Designing an antibody Fv against a bacterial ester cyclase

The binder covers a patch of the ester cyclase made of a helix and the loops beside it. The helix presents a phenylalanine and a methionine among charged side chains, while one flanking loop is rich in proline and another carries an aspartate and a methionine. Every structure and binding effect described here is computed, and none has been measured.

Target sequence: MRRFIDEVWNKGNVDVADEIFHPEASSPSAPALPLGAEGVKFIVKMMRDAFSDYWMEITHIVAEDDRVAARFRQGGTHDGDLMGIAPTGKKVEWTEIGVLRIADGKVVESWYDVDMLGLMGQLGVGGSGGGN

Starting Fv: VH: EVKLVESGGGLVQPGGSLKLSCATSGFTFSNYYMYWVRQNSEKRLEWVAFIMRNGDLTFYADIVKGRFTISRDNAKNTLYLQMSRLKSEDTAMYYCTRSKPTIYSDSILLFNLDDWGQGTLVTVSA VL: DIQMTQTTSSLSASLGDRVTISCRASQDIGRLLNWYQQKPDGTVKLLIFYADELYSGVPSRFSGSGSGTDYSLTISNLEQEDIATYFCQQNYKGKRTFGGGTKLEIL

Here is the predicted structure of the unmutated complex.
């Protein structure tokens, strides 16, 4: 888990994801993304493109059987397009929880829940009738 | 007005090479993810390639992987497809399309092909 | 790869009619299903995304439905401008595959 956050998310070394994720790894909570490391590379590149000073840290991590669950804080300055939202220049911080299932030393399945409401509120997006 | 105009198609022999261009206007090109989609003589549509808005990540359909290269020049608002080792099955009308990833219902990321060009015809034949 | 099947390749109807075009996926695609219209001149437009959401600027006589493997596009009150070929397209797990298309002709 910590190598994944440090290398892939914090440094942008997305090719490290190929070492961590099984090629057929699925994410039921993100059905439109490619399987395996390709989906991870896509979302990491998207977030780092939206936040040039992007950072992520683990606040809590627990493991049971073949599952690892972690809570993250993450943030940055919104200086790039984020999923159709034009740069606001705002410095933001939000949380995420992820659960990973491990088999044969690799992630084979993952679930994520992101505080999107909190993020969008800080960006000033999602106000009634006023979205840009 | 959003415009995507493909060019560079033509007649080419098997094993040959061709470079397609898609000139764009009426929108901020560097904010959009771009795709190539092709339509064969049986009118079947096939996705070909994808590129992120800054070019950092590309994906290809398996049938073109290693033979085609998608690229973009954001300063010129132009998308490219370099095609090599062309085969008869590559004969198609090639369209460029744009997409902006969108969150639907606060949880689902969607990748719609919002706008399409008129296409450029590539014919691979002896 | 996920196969998308439109069993009806062409369809004839009259102005003012209501038609339904079917699309079947070889597996559950989680409603990640779009409908595109290709006019006779080759122009392609997005009509419906996420199975039943109307794209901006598309007339309300177009509607989509379905889930799992079975999806449909309904066109109410057919107009002359609806002469086109209609394609379904799935976007599940980063793969994009299209149905074979259904050509709509108006008598």
């Amino acid at each position: 888990m910590r190598r994944f956050i440090d290398e892939v998310w914090n440094k942008g070394n997305v090719d490290v994801a190929d070492e961590i994720f099984h090629p057929e790894a699925s994410s039921p909570s993100a059905p439109a993304l490619p399987l395996g490391a390709e989906g991870v590379k896509f979302i990491v590149k998207m977030m780092r493109d939206a936040f040039s000073d992007y950072w992520m840290e683990i606040t809590h991590i627990v493991a049971e059987d073949d599952r690892v669950a972690a809570r993250f804080r993450q943030g940055g300055t919104h200086d790039g397009d984020l999923m159709g939202i034009a740069p606001t220049g705002k410095k933001v911080e939000w949380t995420e929880i992820g659960v990973l299932r491990i088999a044969d030393g690799k992630v084979v399945e993952s679930w994520y829940d992101v505080d999107m409401l909190g993020l969008m509120g800080q960006l000033g997006v999602g106000g009634s009738g006023g979205g840009n | 007005e959003v415009k995507l105009v493909e060019s560079g198609g033509g007649l080419v022999q098997p094993g040959g090479s061709l470079k397609l261009s898609c000139a764009t206007s009426g929108f901020t090109f560097s904010n959009y993810y771009m795709y190539w989609v092709r339509q064969n003589s049986e009118k079947r549509l096939e996705w070909v390639a994808f590129i992120m808005r800054n070019g950092d990540l590309t994906f290809y359909a398996d049938i073109v992987k290693g033979r085609f290269t998608i690229s973009r020049d954001n300063a010129k608002n132009t998308l490219y497809l370099q095609m090599s080792r062309l085969k008869s099955e590559d004969t198609a009308m090639y369209y460029c399309t744009r997409s902006k990833p969108t969150i639907y219902s606060d949880s689902i990321l969607l990748f719609n092909l919002d706008d399409w060009g008129q296409g450029t015809l590539v014919t691979v034949s002896a | 790869d996920i196969q998308m099947t439109q069993t009806t390749s062409s369809l004839s109807a009259s102005l003012g009619d209501r038609v339904t075009i079917s699309c079947r996926a070889s597996q559950d695609i989680g409603r990640l299903l779009n409908w595109y219209q290709q006019k006779p001149d080759g122009t392609v437009k997005l009509l419906i995304f996420y199975a039943d959401e109307l794209y901006s600027g598309v007339p309300s006589r177009f509607s989509g439905s379905g889930s799992g493997t079975d999806y449909s596009l309904t066109i109410s009150n057919l107009e002359q401008e609806d002469i086109a070929t209609y394609f379904c397209q799935q976007n599940y797990k980063g793969k994009r595959t299209f149905g074979g298309g259904t050509k709509l002709e108006i008598l």

Binder residues carry the prefix H: or L: for the heavy or light chain, and target residues have no prefix. Numbering runs sequentially along each chain and follows no antibody scheme.

In the starting model, H:Y33, H:F50, H:L57 and H:F111 surround F42 of the helix, CDR-H2 reaches K45 and D49, and CDR-H3 meets M83. The light chain lies along the loop at P31 and A32. Each trial is compared with the parent sequence, meaning the best design so far.

Trial 1 makes H:N54K+H:K100Q, and the prediction is an improvement. H:N54 donates a hydrogen bond to D49, whereas lysine forms a salt bridge with it. H:Q100 keeps the old contact with G84 and adds a hydrogen bond to D81, and H:D56 now pairs with K45. Better polar pairing may explain the gain, though neither mutation can be credited alone. Both enter the parent sequence.

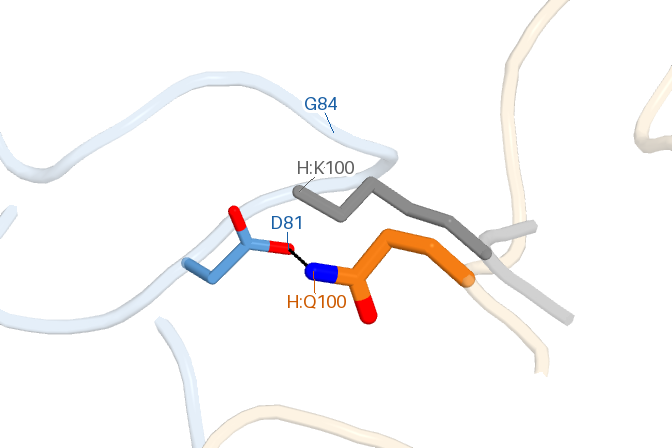
H:K100Q beside D81 and G84, with the old side chain in gray, the new one in orange and target residues in blue. The close-ups each come from a single predicted structure, whose polar contacts are dashed; only those that persist from model to model count as bonds in the text.

In trial 2, H:T102V seems to leave predicted affinity intact. Threonine and valine are similar in shape, and each only grazes M83, so the hydroxyl appears to matter little. The parent sequence is kept.

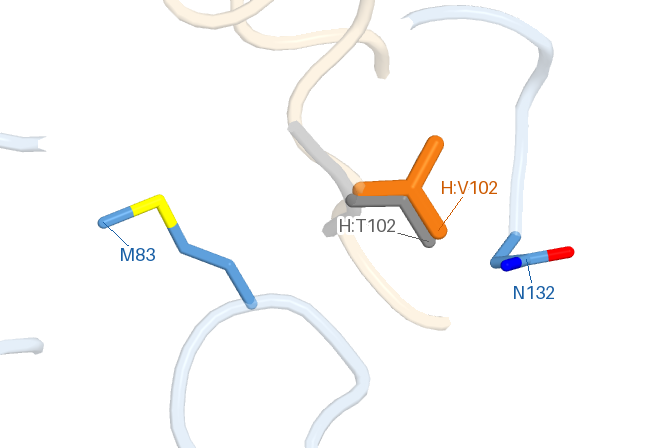
H:T102V with target residues M83 and N132.

For the H:D56A+H:F59T variant of trial 3, the computed strength of binding shrinks. Alanine escapes the like charge of nearby D49 but gives up the salt bridge to K45, leaving a backbone hydrogen bond. Threonine loses the contact that H:F59 makes with E38, and H:L57 slips off K41. Either shortened side chain could be responsible, and neither is adopted.

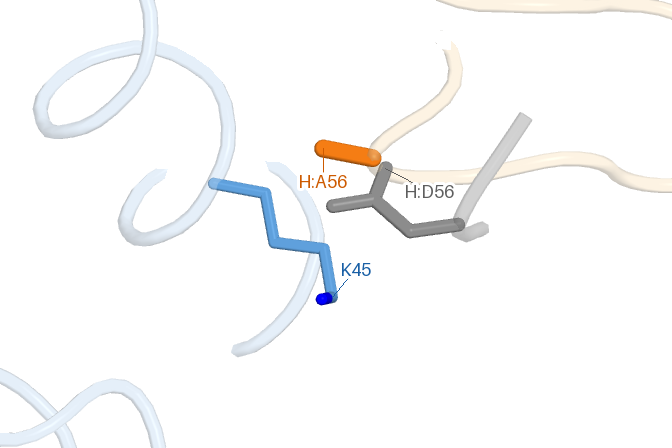
H:D56A with target residue K45.

With H:Y104H+L:K93R, in trial 4, the binder is expected to bind about as tightly. Neither residue at H:104 engages the target steadily. Arginine retains the backbone hydrogen bond to P31 and the contact with L35, and adds hydrogen bonds to the backbone of S27 and A30. These bring no evident benefit, and the parent sequence stands.

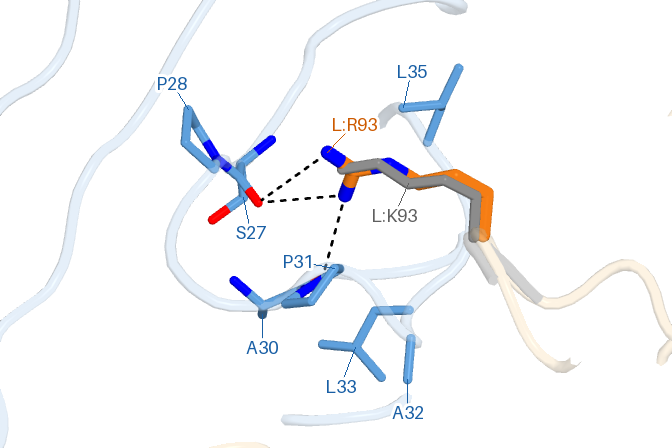
L:K93R with S27, P28, A30, P31, A32, L33 and L35 of the target.

Trial 5 introduces H:L57I+H:L109D, a predicted setback. H:L57 rests against K41 and F42, while isoleucine meets K45 instead. H:L109 lies against M46 and M83, but aspartate holds neither, plausibly because a charge is costly to bury between methionines. H:F111 also yields its place at A32, L33 and F42 to H:L110, suggesting that CDR-H3 rearranges. The pair is discarded.

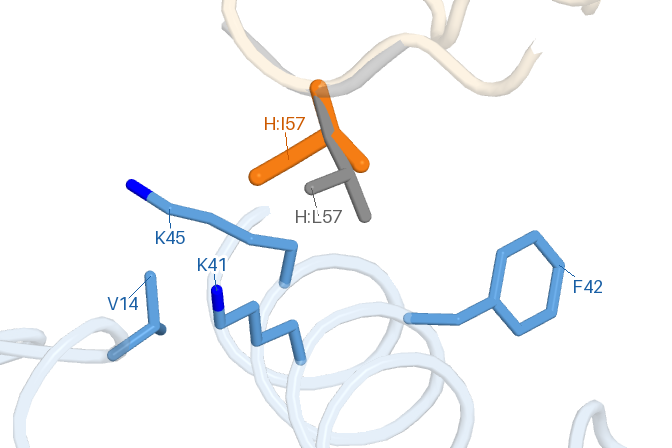
H:L57I with target residues V14, K41, F42 and K45.

In trial 6, H:I103V+H:Y104L appears to leave modelled affinity much the same. Valine, a carbon shorter than isoleucine, keeps M83 but no longer reaches M116, and H:104 again has no lasting contact. The reach to M116 therefore looks dispensable. The parent sequence is unchanged.

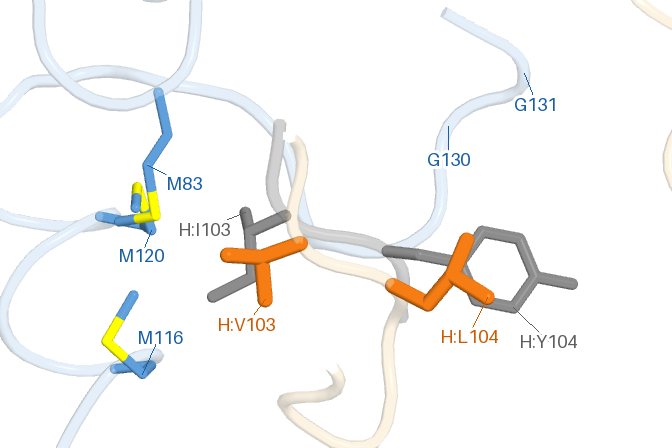
H:I103V+H:Y104L with target residues M83, M116, M120, G130 and G131.

For H:F59W, in trial 7, the predicted strength of binding grows. Phenylalanine touches only E38, while the larger indole spans P34, E38 and F42 and forms a hydrogen bond to E38. Tryptophan offers both a broad nonpolar face and an NH donor, which probably suits this spot where hydrophobic surface meets an acid. The mutation is carried forward.

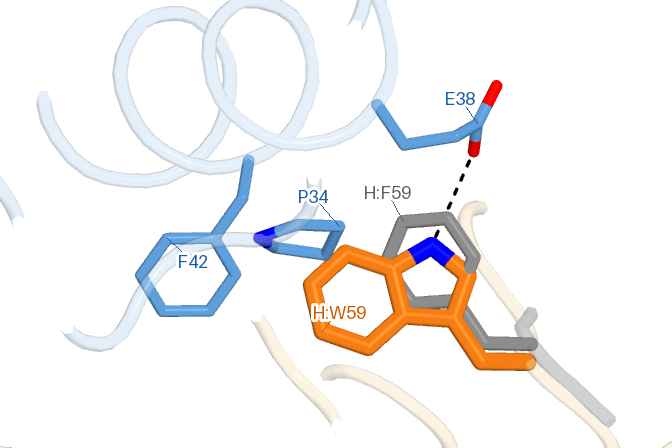
H:F59W with target residues P34, E38 and F42.

With L:N91Y, in trial 8, the binder is expected to bind more tightly. Asparagine merely brushes A32, whereas the tyrosine ring settles against it, probably filling space beside this small side chain. Elsewhere, H:D56 no longer sits close to the like-charged D49. L:Y91 joins the parent sequence.

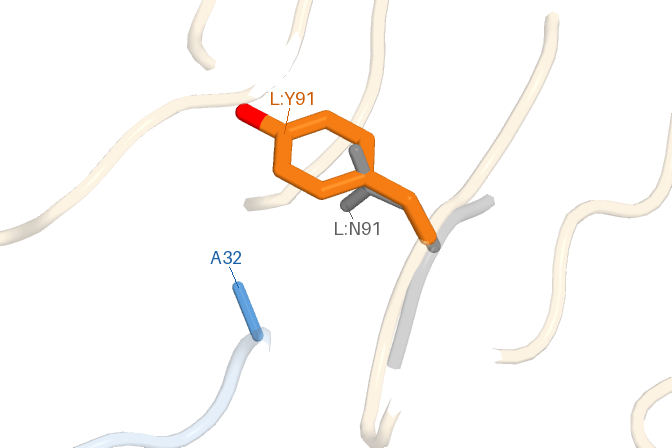
L:N91Y with target residue A32.

Trial 9 makes H:Y33D+H:R53K, and the computed result is an improvement. In the current parent sequence, H:R53 forms a salt bridge with D81 and a hydrogen bond to its backbone. Lysine keeps both and also pairs with D49, linking the helix to the loop. Aspartate at H:33 gives up most of the tyrosine's contact with F42, and H:Q100 loses its hydrogen bond to D81. The added salt bridge may outweigh these losses, but the mutations are not tested separately. Both are retained.

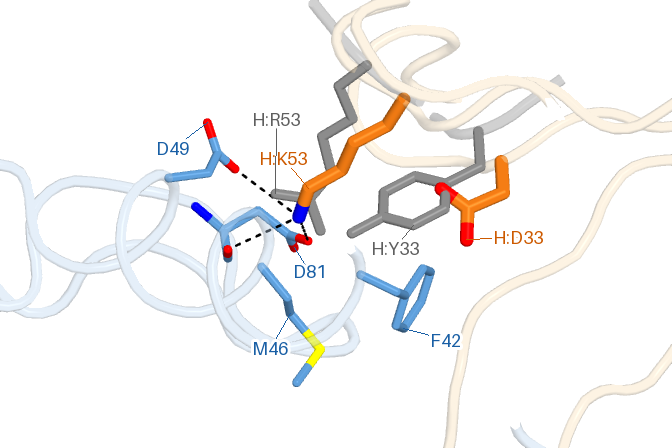
H:R53K+H:Y33D with target residues F42, M46, D49 and D81.

In trial 10, H:W59F+L:K93R seems to diminish predicted affinity. Phenylalanine still touches P34 and E38 but loses F42 and the hydrogen bond to E38. Arginine again reaches the backbone of S27. Since trial 7 isolates the advantage of tryptophan and L:K93R belongs to a neutral pair in trial 4, the reversion is the likelier cause. The parent sequence stays.

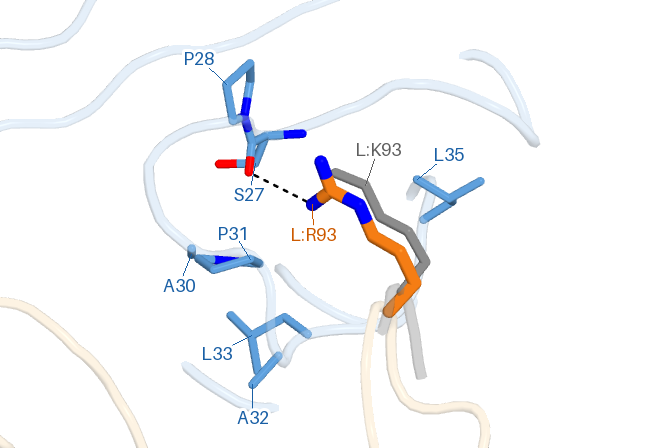
L:K93R with S27, P28, A30, P31, A32, L33 and L35 of the target.

For the H:L57I+H:Q100A variant of trial 11, the modelled strength of binding falls. Isoleucine here keeps the leucine's contacts with K41, F42 and K45, while alanine loses the glutamine's contact with M83. Other contacts lapse as well: H:K53 with D49 through its salt bridge, H:W59 against E38, and H:P101 against M83. The disturbance is too widespread to assign to one mutation, and both are dropped.

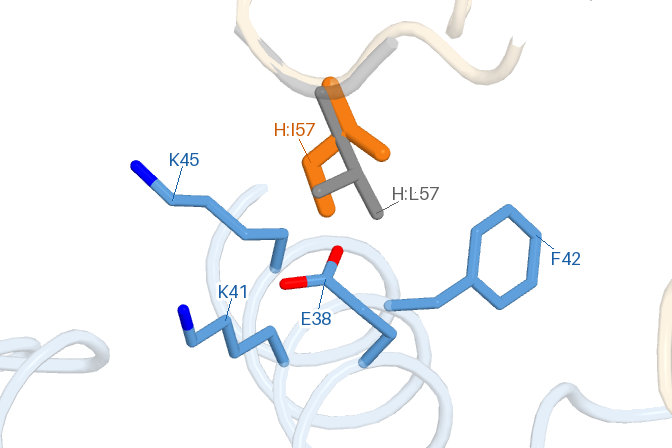
H:L57I with target residues E38, K41, F42 and K45.

With H:K54Y+H:F111M, in trial 12, the binder is expected to bind less tightly. Tyrosine lies against D49 but cannot form a salt bridge, and H:K53 loses D49 too. Methionine keeps F42 but not A32 or L33, which the phenylalanine ring also covers, although H:L109 picks up L33. Lost charge pairing and thinner packing are both plausible causes. Neither mutation is kept.

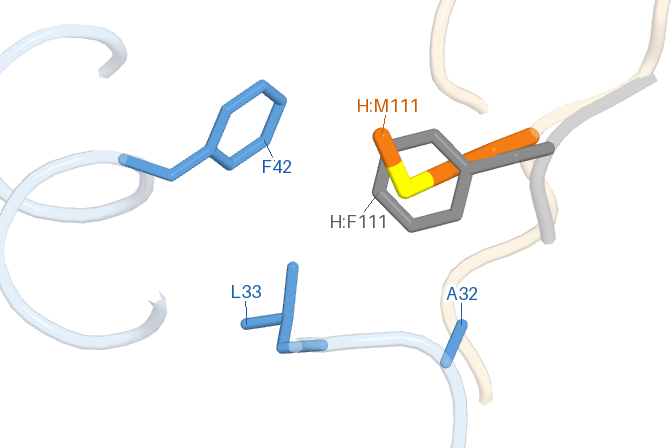
H:F111M with target residues A32, L33 and F42.

Trial 13 makes L:K93N, a neutral change by prediction. Asparagine preserves the contact with L35 and the backbone hydrogen bond to P31. A bond between main chains needs no particular side chain, which may be why lysine, arginine and asparagine all maintain it. The parent sequence keeps L:K93.

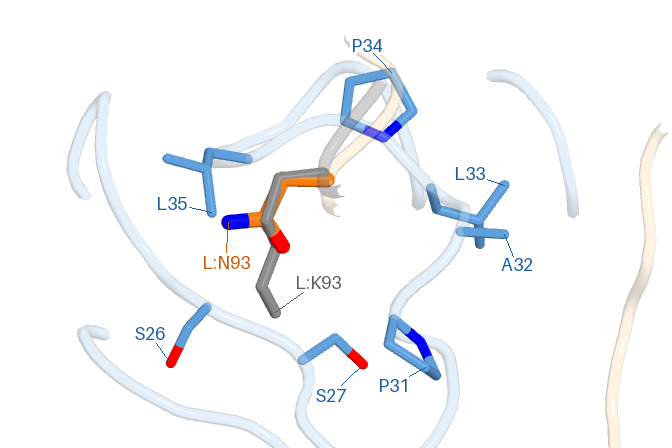
L:K93N with S26, S27, P31, A32, L33, P34 and L35 of the target.

In trial 14, L:Y55R appears to leave computed affinity about where it is. Neither side chain at this CDR-L2 position has a stable contact with the target, so the new charge presumably finds no partner there. It is not carried forward.

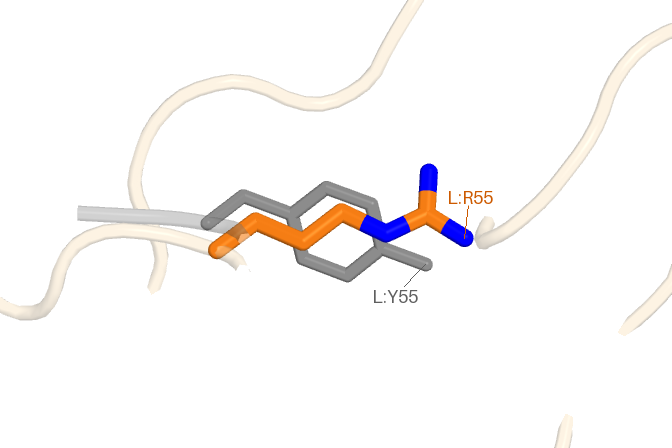
L:Y55R, with no target residue near enough to be drawn.

For L:Y92L, in trial 15, the predicted strength of binding persists. Leucine lies against P31 as tyrosine does, suggesting that the proline needs nonpolar cover but not necessarily a ring. The parent sequence remains as it is.

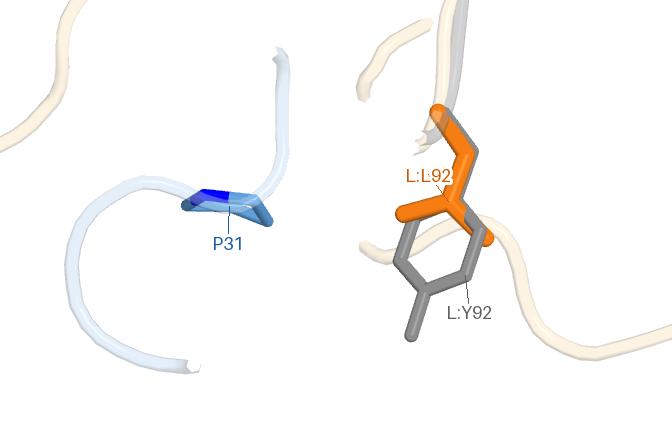
L:Y92L with target residue P31.

With H:N31G+H:L57Y, in trial 16, the binder is expected to bind far less tightly. Glycine all but loses the asparagine's contact with D81. Tyrosine keeps K41 and K45 and gains a hydrogen bond to E38, but leaves F42. Meanwhile H:K53 loses D49 and its hydrogen bond to the D81 backbone, and H:D56 again lies near D49. A bulkier ring may displace CDR-H2, or the missing asparagine may loosen the region around D81. The pair is rejected.

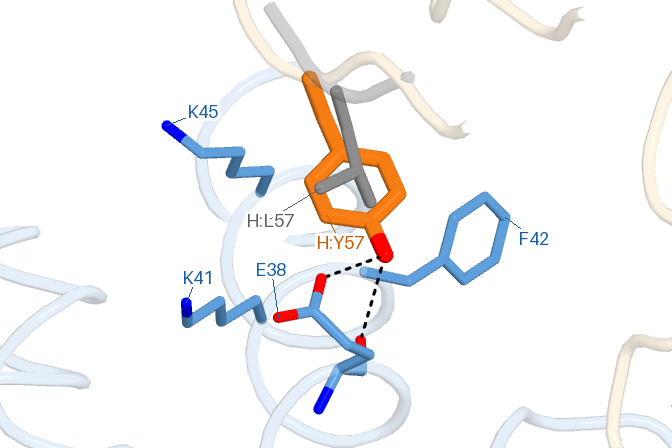
H:L57Y with target residues E38, K41, F42 and K45.

The best design is thus the one from trial 9, carrying H:Y33D+H:R53K+H:N54K+H:F59W+H:K100Q+L:N91Y. It is predicted to bind far better than the starting Fv, and its interface is modelled with confidence.

Final Fv: VH: EVKLVESGGGLVQPGGSLKLSCATSGFTFSNYDMYWVRQNSEKRLEWVAFIMKKGDLTWYADIVKGRFTISRDNAKNTLYLQMSRLKSEDTAMYYCTRSQPTIYSDSILLFNLDDWGQGTLVTVSA VL: DIQMTQTTSSLSASLGDRVTISCRASQDIGRLLNWYQQKPDGTVKLLIFYADELYSGVPSRFSGSGSGTDYSLTISNLEQEDIATYFCQQYYKGKRTFGGGTKLEIL

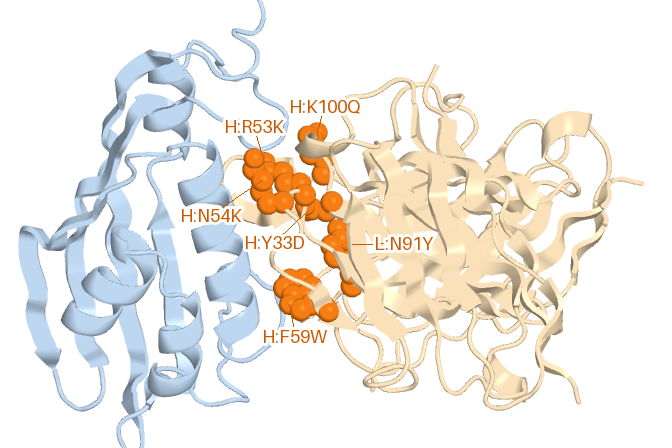
The whole final complex, with the target in pale blue, the binder in pale orange and side chains that differ from the start as orange spheres.

Against this target, the predictions favor a hydrophobic center with matched charges at its rim. F42 is enclosed by H:F50, H:M52, H:L57, H:W59, H:P101 and H:F111, and CDR-H3 extends nonpolar contact to M46 and M83. The best-supported choices, each tested alone, are tryptophan at H:59, reaching P34, E38 and F42, and tyrosine at L:91, covering A32. At the rim, the favored designs place lysines at H:53 and H:54 by the acidic D49 and D81, aspartate at H:56 opposite K45, and glutamine at H:100, although the evidence for these comes from paired mutations. L:K93 and L:G94 hold the P31 and A32 loop through backbone hydrogen bonds, and L:55, L:92, L:93 and H:102 to H:104 tolerate the substitutions tried.

The predictions disfavor variants that shrink H:59, replace the leucine at H:57, put a charge at H:109, remove the ring at H:111 or break the salt bridges to K45 and D49. Each of these appears alongside another mutation, so they are cautions and their separate costs remain uncertain.